The surface this nanobody covers on its target, a BrnT family toxin, has two parts: an N-terminal strand where acidic and aromatic side chains alternate, and a helix bearing both charged and hydrophobic groups. The binder's CDR3 runs along the strand, while CDR1, CDR2 and a framework tryptophan meet the helix.

Target sequence: MEFEWDEAKDRANRAKHGIGFEEAARVFLAAHVTVAARPGPDGEARWKVLGPLKRGMIAAVIHTDRQGRIRIISARPAKRRERRIYYGTDSPGQT

Starting binder: EVQLLESGGGEVQPGGSLRLSCAASGFTITSYWMSWYRQAPGKQREWVSVIAFSGSTDYAESVKGRFTISRDNAKNTLYLQMSSLRAEDTAVYYCVRIRVGIDGRSPGGGKYWGQGTLVTVKP

The predicted pose of the binder on its target:
Amino acid sequence: MEFEWDEAKDRANRAKHGIGFEEAARVFLAAHVTVAARPGPDGEARWKVLGPLKRGMIAAVIHTDRQGRIRIISARPAKRRERRIYYGTDSPGQT
Amino acid sequence: EVQLLESGGGEVQPGGSLRLSCAASGFTITSYWMSWYRQAPGKQREWVSVIAFSGSTDYAESVKGRFTISRDNAKNTLYLQMSSLRAEDTAVYYCVRIRVGIDGRSPGGGKYWGQGTLVTVKP
Repeated sequence: MEFEWDEAKDRANRAKHGIGFEEAARVFLAAHVTVAARPGPDGEARWKVLGPLKRGMIAAVIHTDRQGRIRIISARPAKRRERRIYYGTDSPGQT
Repeated sequence: EVQLLESGGGEVQPGGSLRLSCAASGFTITSYWMSWYRQAPGKQREWVSVIAFSGSTDYAESVKGRFTISRDNAKNTLYLQMSSLRAEDTAVYYCVRIRVGIDGRSPGGGKYWGQGTLVTVKP
């Protein structure tokens, strides 16, 4: 597992959402849920990782993959639907 | 040549303490994020702790308050101090190197795993 990011985007994300990319990267280290995100410019595939930060807040972290490296693009608090996805509200076992 | 050599594993009673060491060679540990992972028999590996090259640390919730990650930069060695050990802490513990690139700057080489050291906490 390897990470990369742009320092200017990290600063902007801290200003906008109060979340730095160093903190956001830790979401990938523990158990997390990955879903597809809207592609970036030029159609590059993006992914959304849902997982906990400190104090149990669920974050949504947008990234691309570059030859096995995780490029962090943005991080924000998860929305209600995203928290439901993280907690496994899809079809739990029947009976 | 990159090497990570874990040591310090062994048997311990519940509530006991151990200190794991990871001697690194072929690179400088402060240029990477250094991490501990573990794998219990029949389970997937799980993250335990990380120290960023800045010195900032973080822990899995299951070990927080009981384990402390640290490093000795002069010895190029990573540590995991484990206290209040429980049966569920029984696992093979791995030292892991994680590369982080900022503004296209990153140190050479990718991720690397040590061979592991076994910790057994008697039931």

All structures and binding effects here are predictions, not measurements, and may be mistaken. Numbering is sequential along each chain and follows no antibody scheme. Every mutation is in the binder, and each mutant is built on and compared with the incumbent, the best design so far.

Q: In CDR2, F53 has no steady target contact, while G101 in CDR3 makes backbone hydrogen bonds with target F3 and W5. Does F53L/G101I weaken the predicted interaction?

A: No, the modelled interaction tightens greatly, and this mutant becomes the incumbent. L53 grazes target E22, and I101 keeps the backbone bonds while packing against target E4 and R69. A beta-branched residue probably suits strand pairing better than flexible glycine, though this pair cannot apportion the credit.

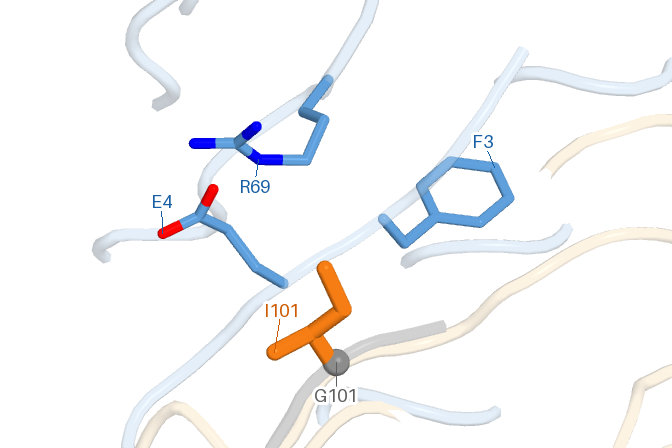
G101I beside target F3, E4 and R69, with the old side chain gray, the new one orange and target residues blue. Dashes in these pictures mark polar contacts in a single prediction; the discussion ignores those that don't recur across predictions.

Q: Binder I98 rests against target F3. Is the predicted effect of I98F on affinity enhancing, neutral or detrimental?

A: Neutral in the model, so I98 stays. The new ring leans on target L29 instead, apparently trading one hydrophobic contact for another.

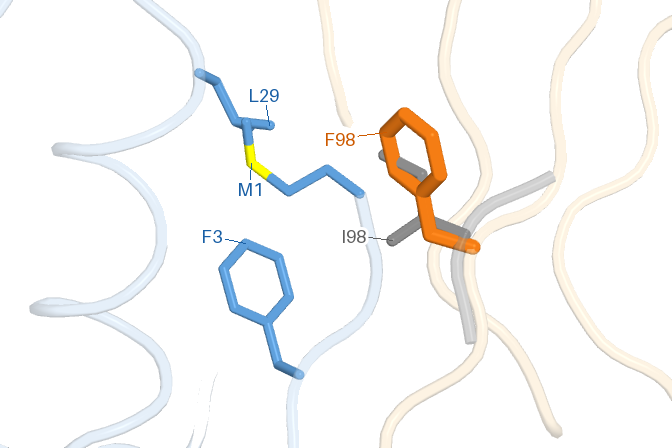
I98F with target M1, F3 and L29.

Q: Binder V100 sits against target F3 and W5. Does V100A cost us any predicted binding?

A: Yes, a large loss is predicted. A100 reaches only target W5, and a salt bridge gained between binder D58 and target R26 does not compensate. Alanine seems too small to span both rings.

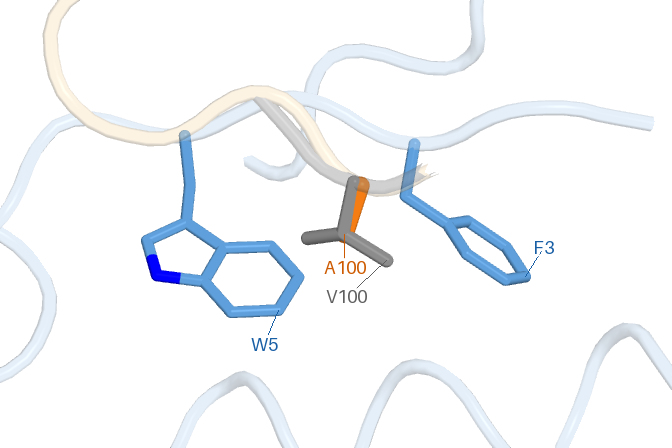
V100A with target F3 and W5.

Q: Binder I102 lies against target W5 and E7. I'm curious: is I102E expected to hold the target more firmly than the incumbent does?

A: No, far less firmly, by prediction. The mutant cannot be placed reliably, so its contacts are unknown. Glutamate probably sacrifices hydrophobic packing while bringing negative charge to an acidic stretch.

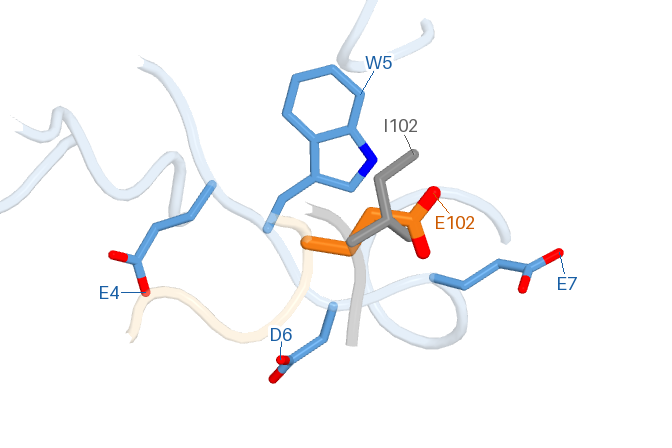
I102E laid onto the incumbent's pose, with target E4, W5, D6 and E7.

Q: Binder S56 hydrogen-bonds to target R26. Binder R99 packs and forms a salt bridge with target E2, pairs with the backbone of target F3, and lies near the like-charged target R69. Would S56T/R99L be a stronger or weaker candidate?

A: Neither; predicted binding seems equivalent, and the incumbent stays. T56 only brushes target E22 and R26, while L99 retains the packing and backbone bond. Relief from repulsion may offset the lost polar contacts.

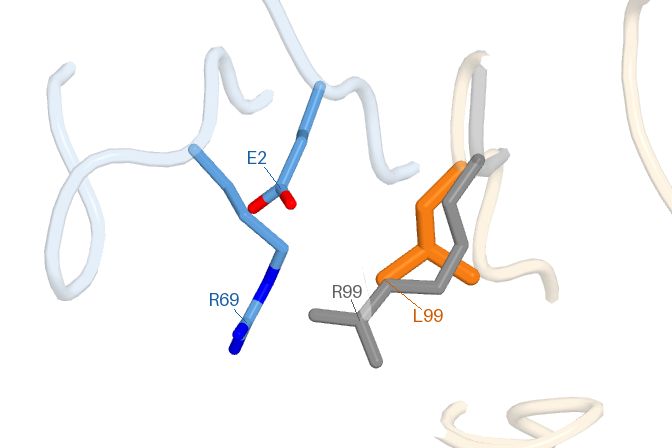
R99L with target E2 and R69.

Q: Binder S56 bonds to target R26, and binder I98 contacts target F3. Does S56T/I98A weaken the predicted interaction?

A: Yes, the computed interaction weakens sharply, and no dependable pose emerges. Since S56T is tolerated alongside R99L, lost hydrophobic bulk at 98 is the likelier cause, although I98A is not tested alone.

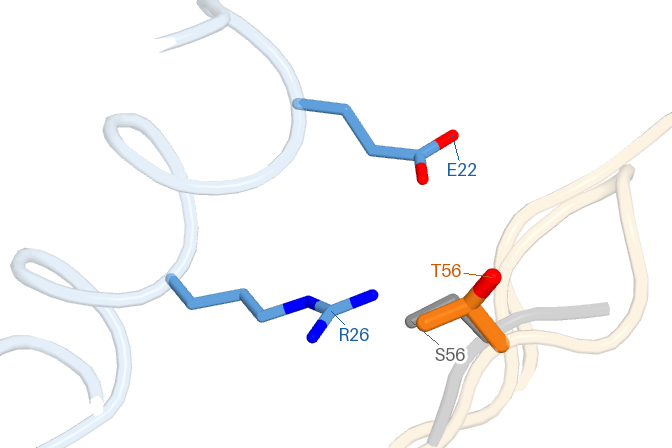
S56T laid onto the incumbent's pose, with target E22 and R26.

Q: Binder S54 hydrogen-bonds to target E22, and binder I98 meets target F3. How would you classify S54H/I98Y for affinity: enhancing, neutral or detrimental?

A: Strongly detrimental, as predicted here. H54 scarcely reaches target E22, and Y98 only skims target M1 and L29. The lost hydrogen bond may matter, as may a hydroxyl added where phenylalanine is tolerated.

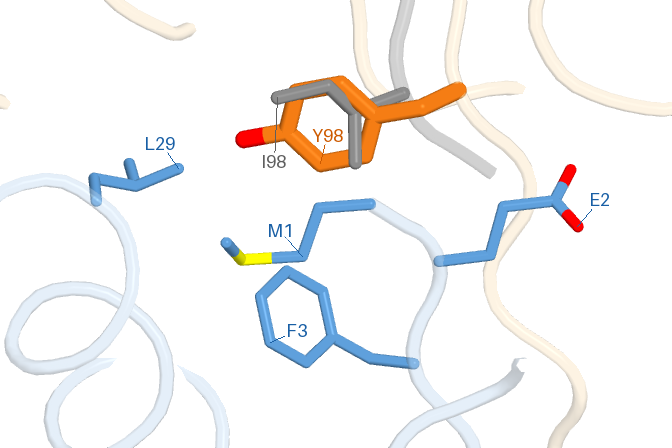
I98Y with target M1, E2, F3 and L29.

Q: Binder D58 lies against target R26, and binder R99 forms its salt bridge with target E2. Does D58I/R99S cost us anything?

A: Yes, much predicted binding is lost. I58 still meets target R26, but binder W33 no longer does. S99 keeps the packing and backbone pairing, with a hydrogen bond to target E2 replacing the salt bridge. Either mutation could be responsible.

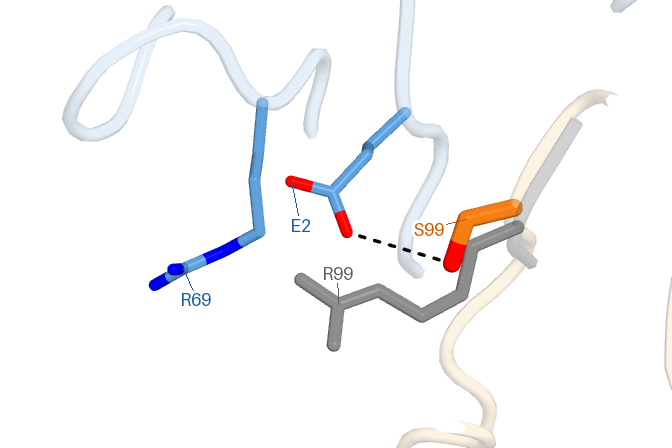
R99S with target E2 and R69.

Q: Binder S56 and R99 engage target R26 and E2, respectively. I'd appreciate your insight: does S56E/R99D leave the target more firmly bound?

A: No, much less firmly in the model. E56 gains a salt bridge with target R26, while D99 keeps its packing and backbone bond but puts negative charge beside target E2. That repulsion plausibly outweighs the new bridge.

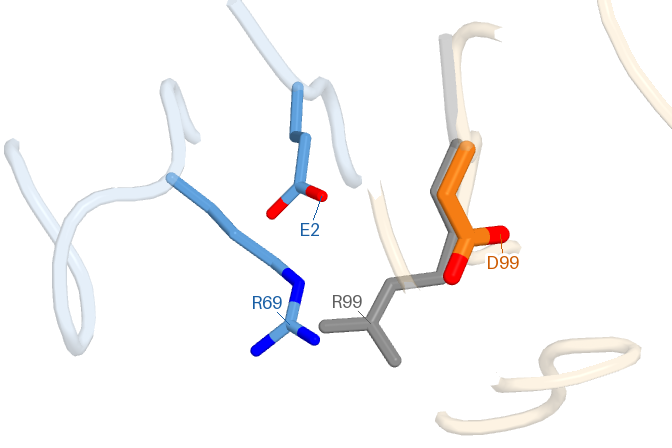
R99D with target E2 and R69.

Q: Binder D58 touches target R26, and binder R99 pairs its charge with target E2. Would D58N/R99N be a stronger or weaker candidate?

A: Far weaker, the prediction suggests. N58 still touches target R26, but binder W33 and S56 lose their contacts with it. N99 trades the salt bridge for a hydrogen bond to target E2. Removing two charges that complement the target may explain the loss.

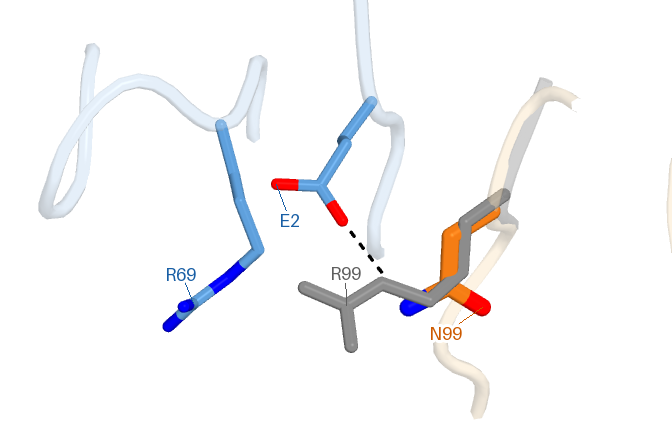
R99N with target E2 and R69.

Q: Binder S56 bonds to target R26, and binder V100 spans target F3 and W5. Does S56R/V100A weaken the interaction?

A: Yes, severe weakening is predicted, with no trustworthy placement of the binder. V100A is already costly alone. Arginine near target R26 might add repulsion, but its share is unknown.

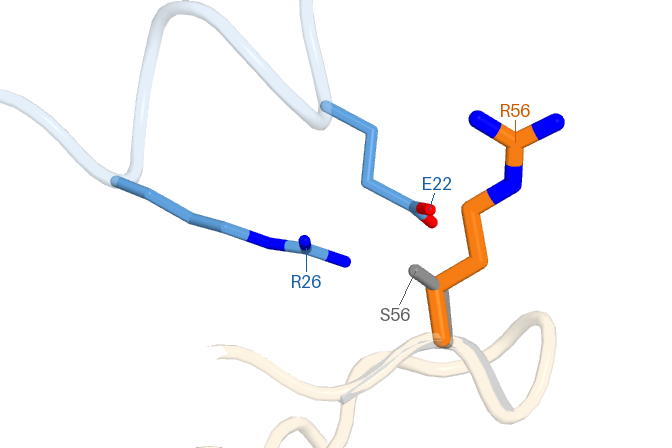
S56R laid onto the incumbent's pose, with target E22 and R26.

Q: Binder D103 bonds to the backbones of target W5 and E7 and packs against the latter, with its charge near acidic target D6 and E7. Binder P107 makes no lasting target contact. Is D103G/P107V enhancing, neutral or detrimental?

A: Highly detrimental to predicted affinity. G103 keeps only the backbone bond to target W5, and V107 finds no steady partner. Lost contacts or a change in loop shape without the rigid proline could be responsible.

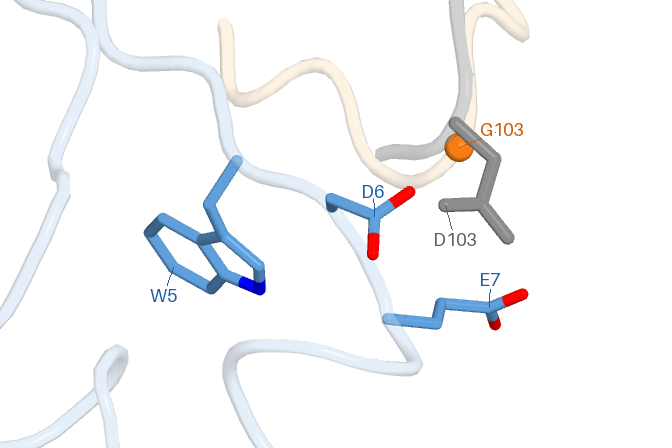
D103G, from the double mutant, with target W5, D6 and E7.

Q: Binder D103 again starts in contact with target W5 and E7, close to target D6. Does D103G alone cost us anything?

A: No, it gains predicted binding and becomes the incumbent. G103 preserves the backbone bond to target W5, and removing an acid from acidic surroundings probably outweighs the contacts surrendered. This points to P107V as the liability in the previous pair, perhaps through loop shape.

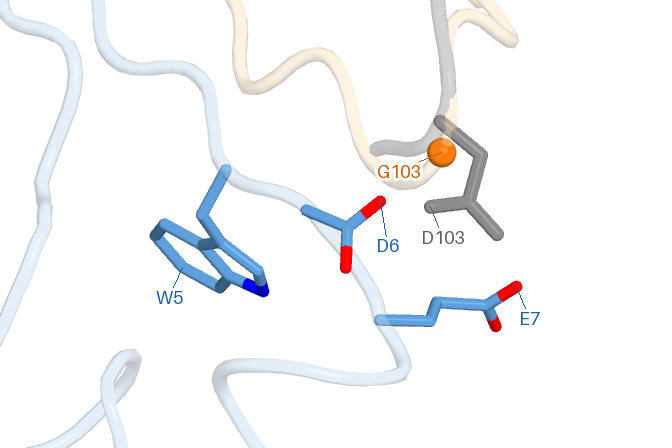
D103G alone, with target W5, D6 and E7.

Q: Binder D58 now packs against target R26 and K54, forming a salt bridge with the former, while binder V100 covers target F3 and W5. I wonder, does D58L/V100L hold the target more firmly?

A: No, far less firmly by computation, and the pose is too uncertain to read. Leucine at 58 cannot form the salt bridge, and at 100 it may fit the rings poorly. The two effects cannot be separated.

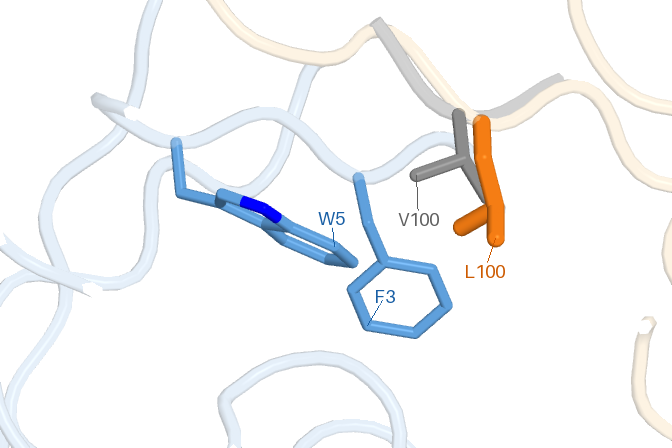
V100L laid onto the incumbent's pose, with target F3 and W5.

Q: Binder G110 makes glancing contact with target E2. Would G110K be a stronger or weaker candidate?

A: Weaker, it seems from the model. K110 still only grazes target E2 and forms no salt bridge, while binder W47 gains packing against target R26. These contacts do not explain the decline; the loop may need glycine's flexibility.

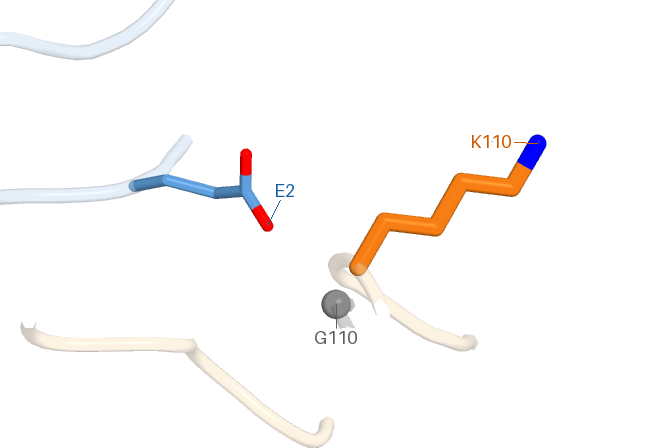
G110K with target E2.

Q: Binder A52 rests on target E22. Does A52L weaken the interaction?

A: No, the predicted interaction is essentially unaffected, and A52 stays. L52 also rests on target E22, which gains hydrogen bonds from binder W33 and the backbone of binder L53. There seems to be room for bulk here, but no net reward.

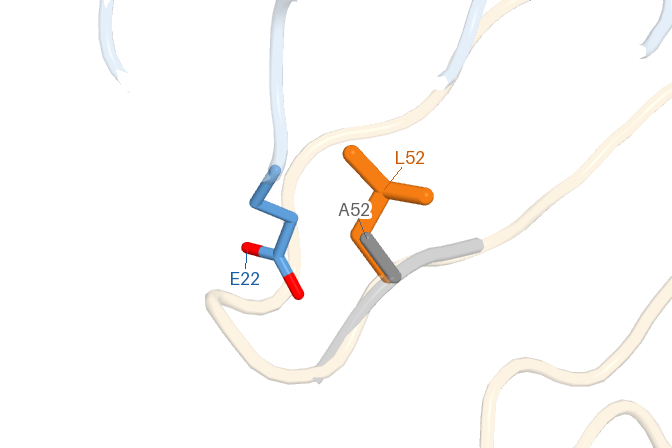
A52L with target E22.

Q: Binder L53 only brushes target E22. Would you classify L53F, which restores the starting residue, as enhancing, neutral or detrimental?

A: Very detrimental to computed affinity. F53 has no steady target contact, a difference too small to explain the outcome. Leucine evidently matters in this background, perhaps by shaping CDR2.

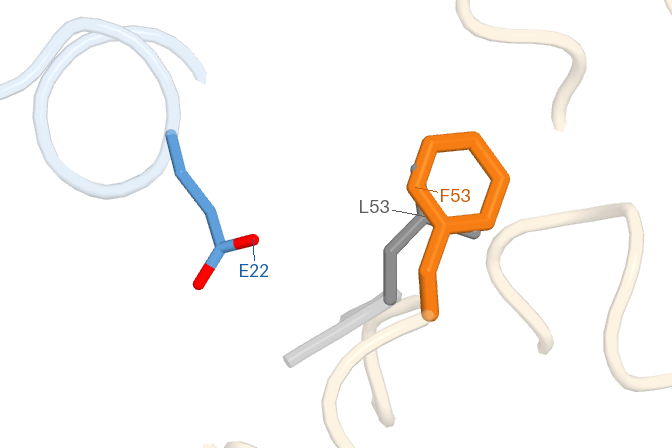
L53F with target E22.

Q: Binder L53 skims target E22, and binder V100 contacts target F3 and W5. Does L53Y/V100I cost us anything?

A: Yes, predicted binding falls steeply. Both new residues keep those contacts, but target E22 loses its packing with binder A52 and its hydrogen bond with binder S54. An aromatic residue at 53 may unsettle CDR2, consistent with L53F, though V100I could contribute.

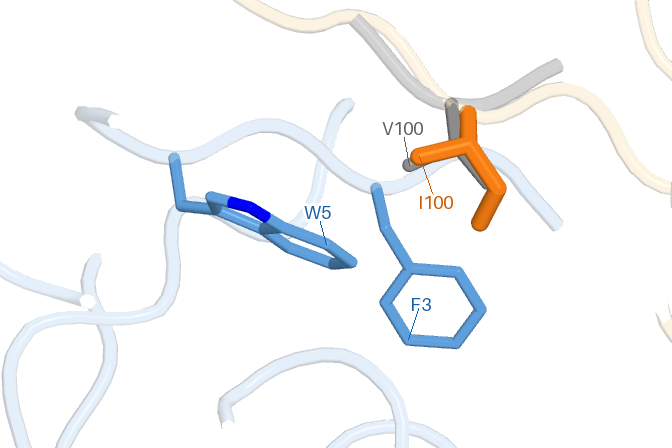
V100I with target F3 and W5.

The best design overall carries F53L/G101I/D103G. It is predicted to bind far better than the start, and its interface is modelled with confidence.

Final binder: EVQLLESGGGEVQPGGSLRLSCAASGFTITSYWMSWYRQAPGKQREWVSVIALSGSTDYAESVKGRFTISRDNAKNTLYLQMSSLRAEDTAVYYCVRIRVIIGGRSPGGGKYWGQGTLVTVKP

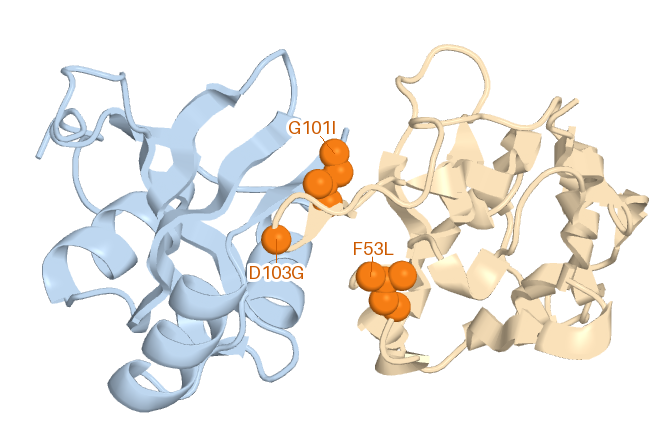
The whole final complex, with the target pale blue, the binder pale orange and the side chains that differ from the start as orange spheres.

Along the target's strand, the predictions favor a CDR3 that pairs its backbone with target F3 and W5 and presents a hydrophobic run. That means isoleucine or phenylalanine at binder position 98, valine at 100 and isoleucine at 102. Isoleucine at 101 fits the pattern, though it is never tested alone. Binder position 99 appears to accept arginine or leucine, whereas short polar residues there fare badly, always in double mutants. Glycine is preferred to aspartate at 103, and in the final model binder R105 forms a salt bridge with target E7.

On the helical side, the favored design keeps binder W33 against target E22 and A25, and binder W47 and V50 against target L29. It also keeps two polar pairings, binder S54 with target E22 and binder D58 with target R26. The predictions argue against acids facing the target's acidic N-terminal stretch, shrinking the side chains that cover its aromatic rings, and aromatic residues in place of binder L53. They also favor retaining binder P107 and G110, which may support the interface through loop shape despite making little or no contact.